# Engineering a nanobody against a GOLD domain-containing protein

The target is a GOLD domain-containing protein from Flavobacteriaceae.

Target sequence: MKKVQFFSLFISLILLSCSNSNDEAENCLDYKHAFITAVNVEPMTVNMNEDLPIDLSYFIENSCGSFYTFDVNRNNKTYEIKVKAKYEGCQCNEIAGNLETTYHFRSPESGIYTLNFYTSASEFVTKVVYVE

Starting nanobody, numbered sequentially along the chain: QVQLVESGGGLAQAGGSLRLSCAASGRTFGVPLTAWFRQPPGKEREFVAAGYLLIDITYYADSVKGRFTISRDNAKNTVYLQMNSLKPEDTAVYYCAAARFPRSLEPSYFDYWGQGTQVTVSS

Co-folded model of the target and the binder:
Amino acid sequence: MKKVQFFSLFISLILLSCSNSNDEAENCLDYKHAFITAVNVEPMTVNMNEDLPIDLSYFIENSCGSFYTFDVNRNNKTYEIKVKAKYEGCQCNEIAGNLETTYHFRSPESGIYTLNFYTSASEFVTKVVYVE
Amino acid sequence: QVQLVESGGGLAQAGGSLRLSCAASGRTFGVPLTAWFRQPPGKEREFVAAGYLLIDITYYADSVKGRFTISRDNAKNTVYLQMNSLKPEDTAVYYCAAARFPRSLEPSYFDYWGQGTQVTVSS
Repeated sequence: MKKVQFFSLFISLILLSCSNSNDEAENCLDYKHAFITAVNVEPMTVNMNEDLPIDLSYFIENSCGSFYTFDVNRNNKTYEIKVKAKYEGCQCNEIAGNLETTYHFRSPESGIYTLNFYTSASEFVTKVVYVE
Repeated sequence: QVQLVESGGGLAQAGGSLRLSCAASGRTFGVPLTAWFRQPPGKEREFVAAGYLLIDITYYADSVKGRFTISRDNAKNTVYLQMNSLKPEDTAVYYCAAARFPRSLEPSYFDYWGQGTQVTVSS
């Protein structure tokens, strides 16, 4: 069918332009830690293996930013929690924004947990979770 | 829900200073951005200043830049507007507002509003 071949050819031409756009996308793709702008830091008590969803928001520098992952470093019962944002595209509005995501905390081991949510490279706010 | 209460308004002389306070109660930690708006007599509400609760990012309207400073005391759940070098055109009702999902500094993006405090600057 010529329509399918035209689609393949157009997709190939778009992919060649997007190969230049793929090269541009590789050149216009970045990952950065995003500072947490709001999180509920009230201490909580949960049961072992109970899921505790913790809603939070984070800062994006421009319109190309979105959630990528949590970057978590754990030492015993202390968690250092950062948001990593993904910036895709070469033409981004310089309008800063604020997006939401959810960190899911769960532990099979009782104890007192310290969750440090990073609001800058070196600053954080602490949520204490009692696991029983 | 968040309740916002402004205070510190009043009468000032041109060139003088006032400090406005916005006291917040309720679930304030889930609200990343607080702003000041003002409504001059016979005019529409306009943006003045905004600041994030947990990060050091602030915005100012061009008309107040260098004269007004937004700050916060998170222990008291209070945001301040220090207004220096006051001019008669700063006369307005000043509103504190808070946004859960700040994408713009337009009033329609703000979810919570105080009742307003009058600032009058005489020549």

All structures and binding outcomes here are computed predictions rather than measurements.

## 1. A99V and P102F

Checked in silico, A99V with P102F looks like an upgrade. In the binder's CDR3, F102 keeps a backbone hydrogen bond to target N98 but loses proline's packing there, while position 99 makes no consistent contact before or after. Binder R100 gains a salt bridge to target E100, perhaps because the loop settles differently. Neither substitution can be credited alone, and both enter the working design.

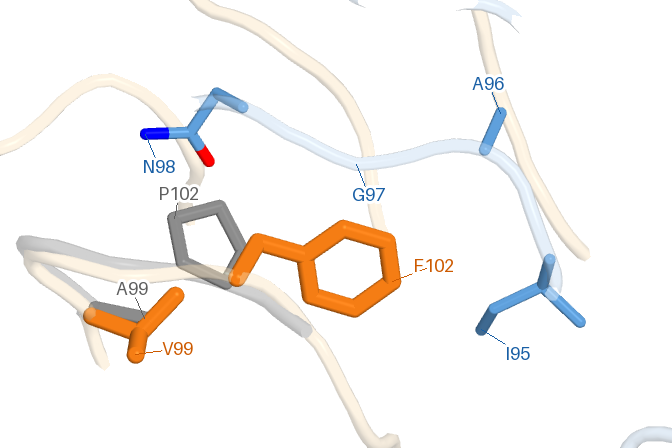
P102F and A99V near target I95, A96, G97 and N98, with the old binder overlaid on the new pose (old side chains gray, new orange, target blue). Each close-up shows one of several predicted models, with close polar atoms joined by dashes; the description keeps to bonds found in a majority of the models.

## 2. L54F and I55W

L54F with I55W gives a far worse predicted binder. In CDR2, L54 rests against target T37, A38, T119 and V125, and I55 against target T37, F59 and T119. The mutant cannot be placed reliably, suggesting that two aromatic side chains are too bulky here.

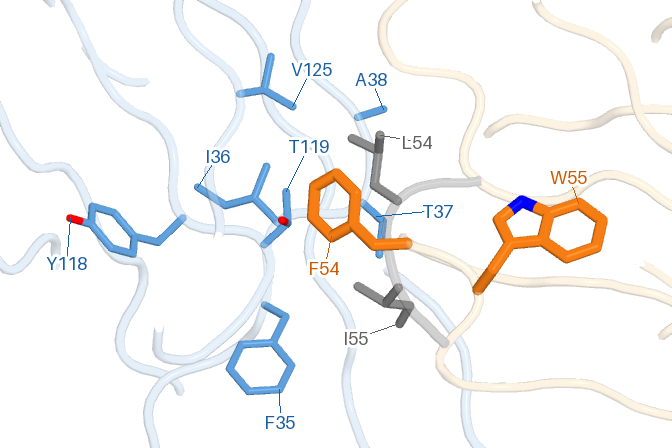
L54F and I55W overlaid on the earlier pose, near target T37, A38, T119 and V125.

## 3. P32F and F102L

Note that P32F with F102L is expected to weaken the complex greatly. P32 in CDR1 lies against target T37, A38 and N98, and no dependable pose survives the change. Leucine could still make the backbone bond of binder F102, so crowding at position 32 is the likelier cause.

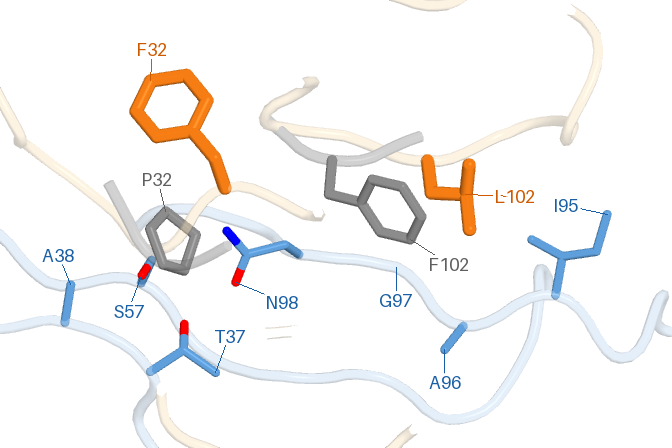
P32F and F102L near target T37, A38, A96 and N98.

## 4. V31I

Against the working design, the V31I mutant roughly ties on predicted affinity. Binder V31 only grazes target A38, and isoleucine adds merely a glancing contact with target T37. Binder R100 also loses a backbone hydrogen bond to target N98. The extra carbon apparently buries little surface, and valine stays.

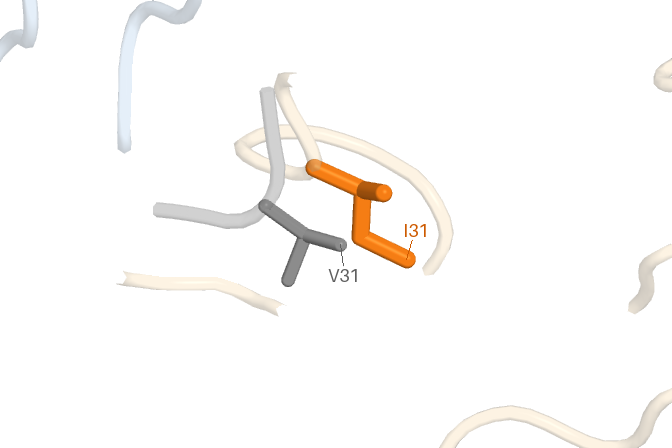
V31I, with no target residue close enough to be drawn.

## 5. P32A and F101S

Introduced together, P32A and F101S are a predicted improvement for binding. A32 retains only T37 of proline's three target partners. S101 trades packing against target E100 for a hydrogen bond to the backbone of target N98, and binder R100 loses its salt bridge. The new bond or a less constrained CDR1 may outweigh these losses. Both substitutions are carried forward.

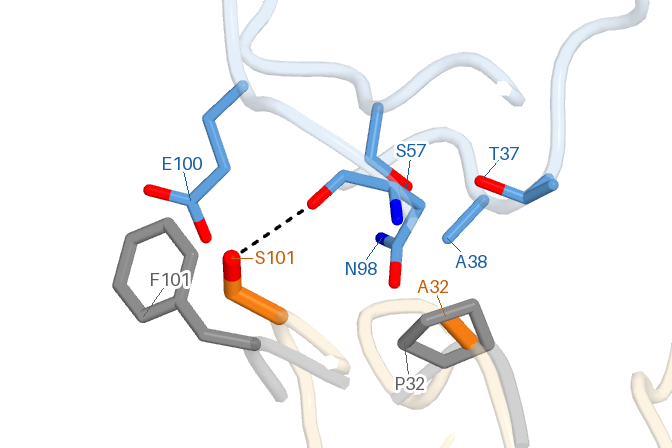
P32A and F101S near target T37, A38, S57, N98 and E100.

## 6. G30S and L54S

In silico, G30S with L54S looks like a severe downgrade. Binder G30 only brushes target A38 and N40, whereas L54 sits against target T37, T119 and V125. The mutant has no trustworthy pose, plausibly because a small polar serine cannot replace leucine's hydrophobic contacts, although losing the flexible glycine could also matter.

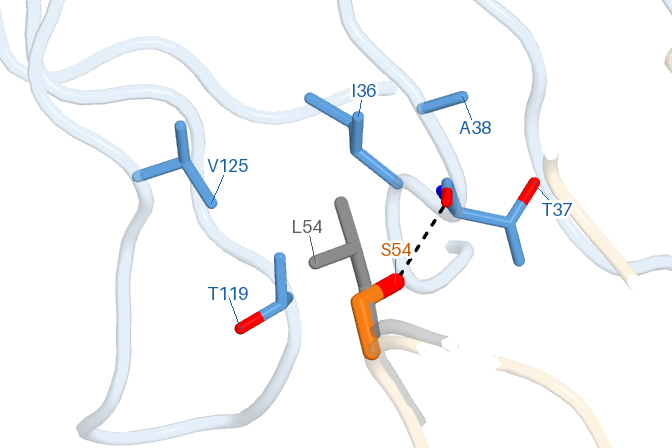
L54S near target I36, T37, A38, T119 and V125.

## 7. L54Q and I57V

L54Q with I57V makes a much worse binder in the model. Glutamine brings a polar amide to leucine's hydrophobic patch, while valine shortens a side chain that leans on target F59. Either could explain why the binding geometry becomes uncertain.

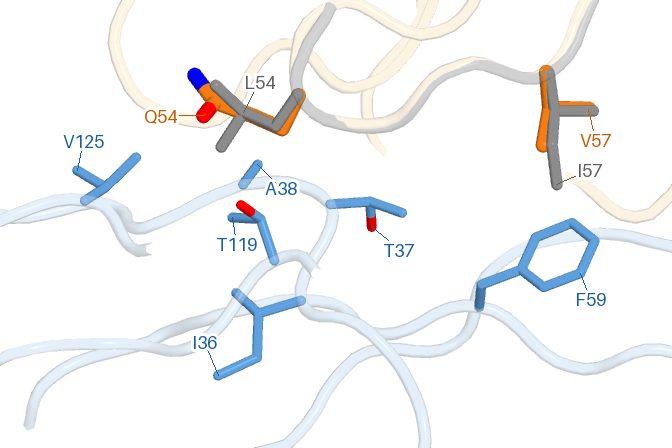
L54Q and I57V overlaid on the earlier pose, near target T37, F59, T119 and V125.

## 8. G30P

Note that G30P is expected to leave the complex about as stable as before. Proline, like glycine, only skims target A38. Binder L54 gains packing against that residue and R100 regains its salt bridge to target E100, but binder R27 loses one to target E42. These shifts may cancel, and glycine is retained.

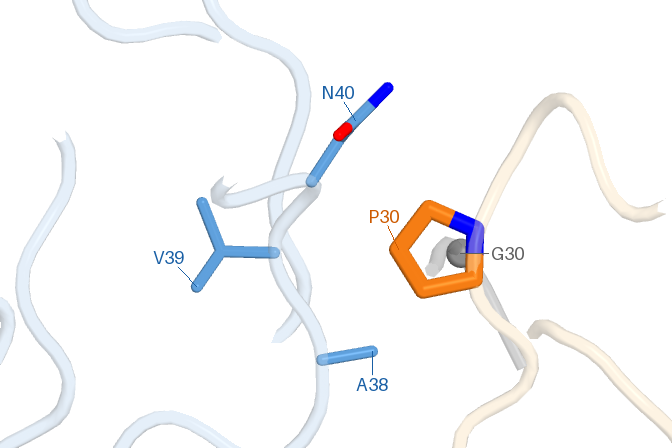
G30P near target A38, V39 and N40, with the old binder overlaid on the new pose.

## 9. L54A and R100H

Against the working design, the mutant with L54A and R100H loses heavily on predicted affinity. Alanine removes most of the side chain that meets target T37, T119 and V125. Histidine replaces an arginine whose backbone bonds to target N98. Lost hydrophobic packing is a reasonable explanation, but no reliable pose is available to support it.

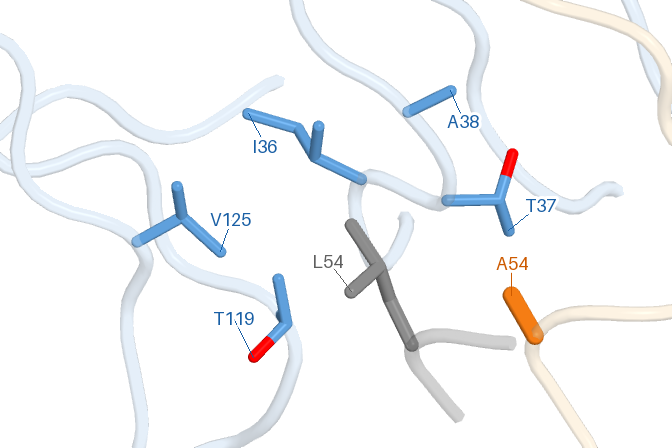
L54A near target I36, T37, A38, T119 and V125.

## 10. A32F

Introduced alone, A32F is a major setback for predicted binding. Alanine fits against target T37, whereas phenylalanine leaves the nanobody without a credible placement. This isolates the harm suspected in mutant 3: position 32 seems to have room for alanine or proline but not an aromatic ring.

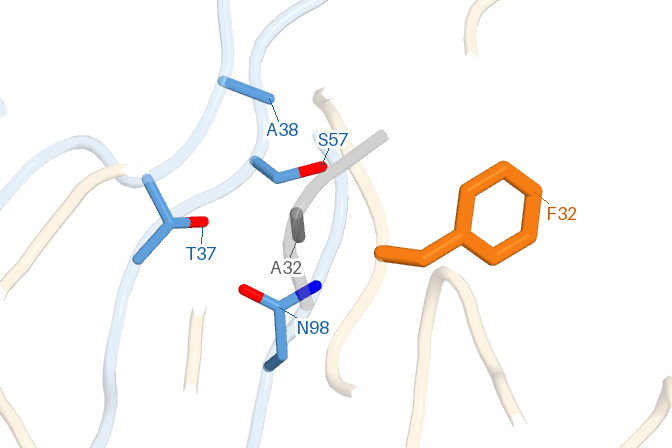
A32F near target T37, A38, S57 and N98.

## 11. T34M and S101F

Checked computationally, T34M with S101F looks like an upgrade. The restored F101 gives up serine's hydrogen bond to target N98 and lies against target S57 and E100. Position 34 has no lasting target contact either way, and binder R27 loses its salt bridge to target E42. Since both removing and restoring F101 accompany gains, the partner substitutions may matter, with M34 perhaps acting within the nanobody. Both changes join the working design.

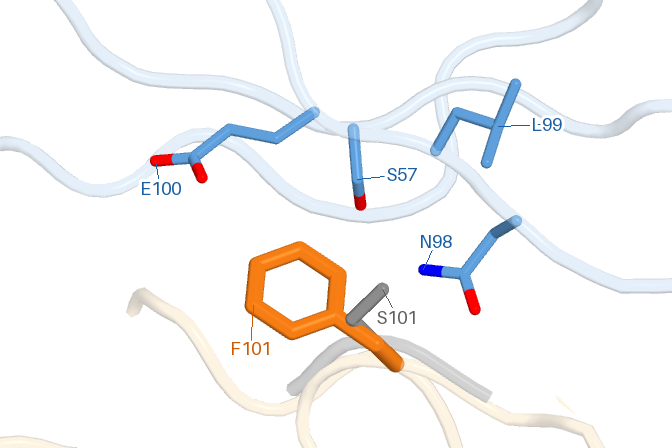
S101F near target S57, N98, L99 and E100.

## 12. Y52H and F102M

Y52H with F102M yields a far worse predicted binder. Y52 in CDR2 spans target T37, F59 and N98, and binder F102 bonds to that same asparagine through its backbone. The mutant's pose is unresolved. The smaller, more polar histidine may cover this surface poorly, though methionine could share the blame.

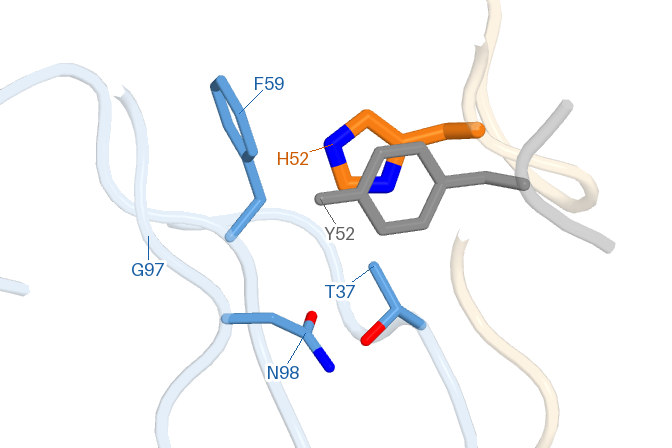
Y52H near target T37, F59, G97 and N98.

## 13. Y52F and L54F

Note that Y52F with L54F is expected to weaken the complex sharply. F52 keeps target F59 but moves from T37 and N98 to A96 and G97. F54 keeps only target T37, losing A38, V125 and T119, including a backbone hydrogen bond to the last.

Binder F29, A32 and I55 also lose contacts, while F102 gains target I95 and A96. The nanobody appears to shift away from the patch that leucine occupied.

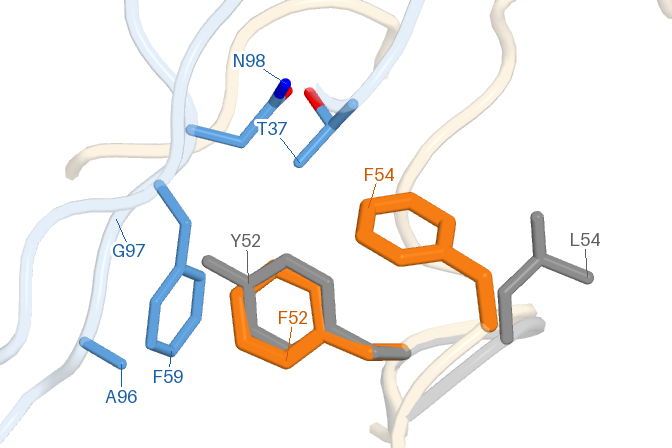
Y52F and L54F near target T37, F59, A96, G97 and N98, with the old binder overlaid on the new pose.

## 14. A32Y and F102P

Against the working design, the mutant with A32Y and F102P loses badly on computed affinity. No convincing pose emerges. Proline at 102 bonded to target N98 in the starting nanobody, so suspicion falls mainly on tyrosine, another large ring where alanine meets target T37.

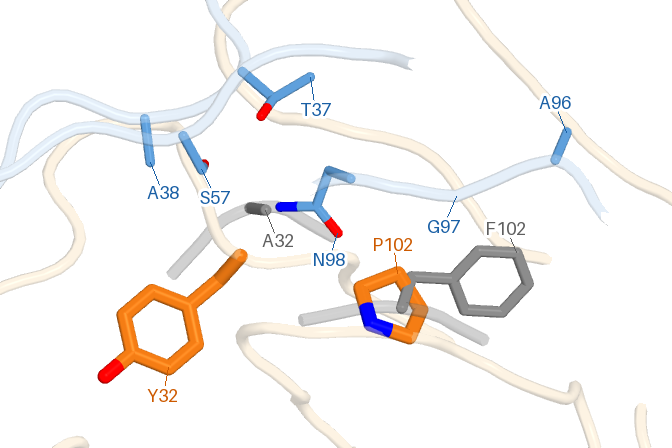
A32Y and F102P overlaid on the earlier pose, near target T37, A38, A96 and N98.

## 15. Y52W

Introduced into the working design, Y52W improves predicted binding. Tryptophan preserves the contacts with target T37, F59 and N98 and adds G97, although binder F101 loses touch with target S57. The broader ring probably covers more of the surface across these strands. The substitution is kept.

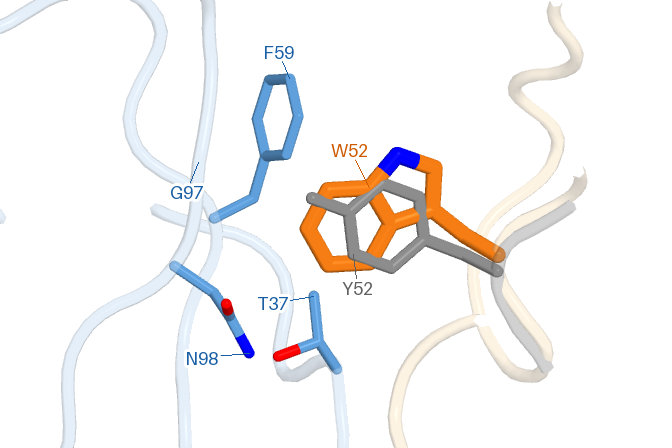
Y52W near target T37, F59, G97 and N98.

## The final design and what the target favors

Mutant 15 is the best design, carrying P32A, T34M, Y52W, A99V and P102F. Its interface is confidently modelled, and it is predicted to bind far better than the start.

Final sequence: QVQLVESGGGLAQAGGSLRLSCAASGRTFGVALMAWFRQPPGKEREFVAAGWLLIDITYYADSVKGRFTISRDNAKNTVYLQMNSLKPEDTAVYYCAAVRFFRSLEPSYFDYWGQGTQVTVSS

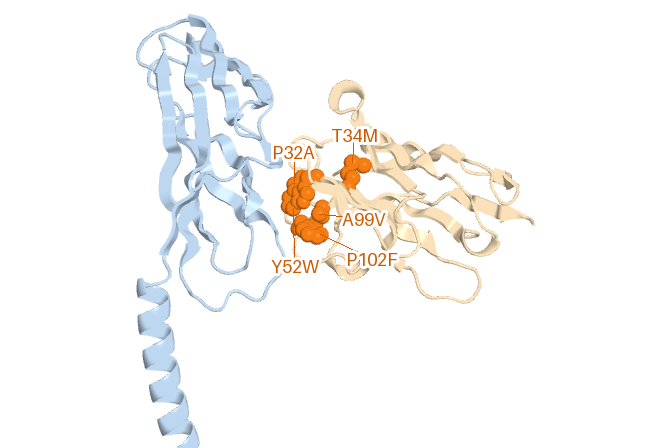
The final complex, with the target pale blue, the binder pale orange and side chains that differ from the start as orange spheres.

The predictions favor a hydrophobic CDR2 over target T37, F59, T119 and V125. Binder position 52 does best with a broad aromatic ring, and tryptophan there is the only gain traced to a single substitution. Aliphatic L54, I55 and I57 complete the patch.

In CDR3, the favored arrangement has the backbones of R100 and F102 bonding to target N98, with the rings of F101 and F102 against target E100 and A96, respectively. Side-chain preferences here are less certain because the substitutions came in pairs. In CDR1, F29 rests on target E42, and a small residue at 32 suits target T37.

The predictions argue against aromatic rings at binder position 32 and, more tentatively, smaller rings at 52. They also favor leaving L54 alone: every replacement, whether larger, smaller or polar, fares far worse, though always alongside a second substitution.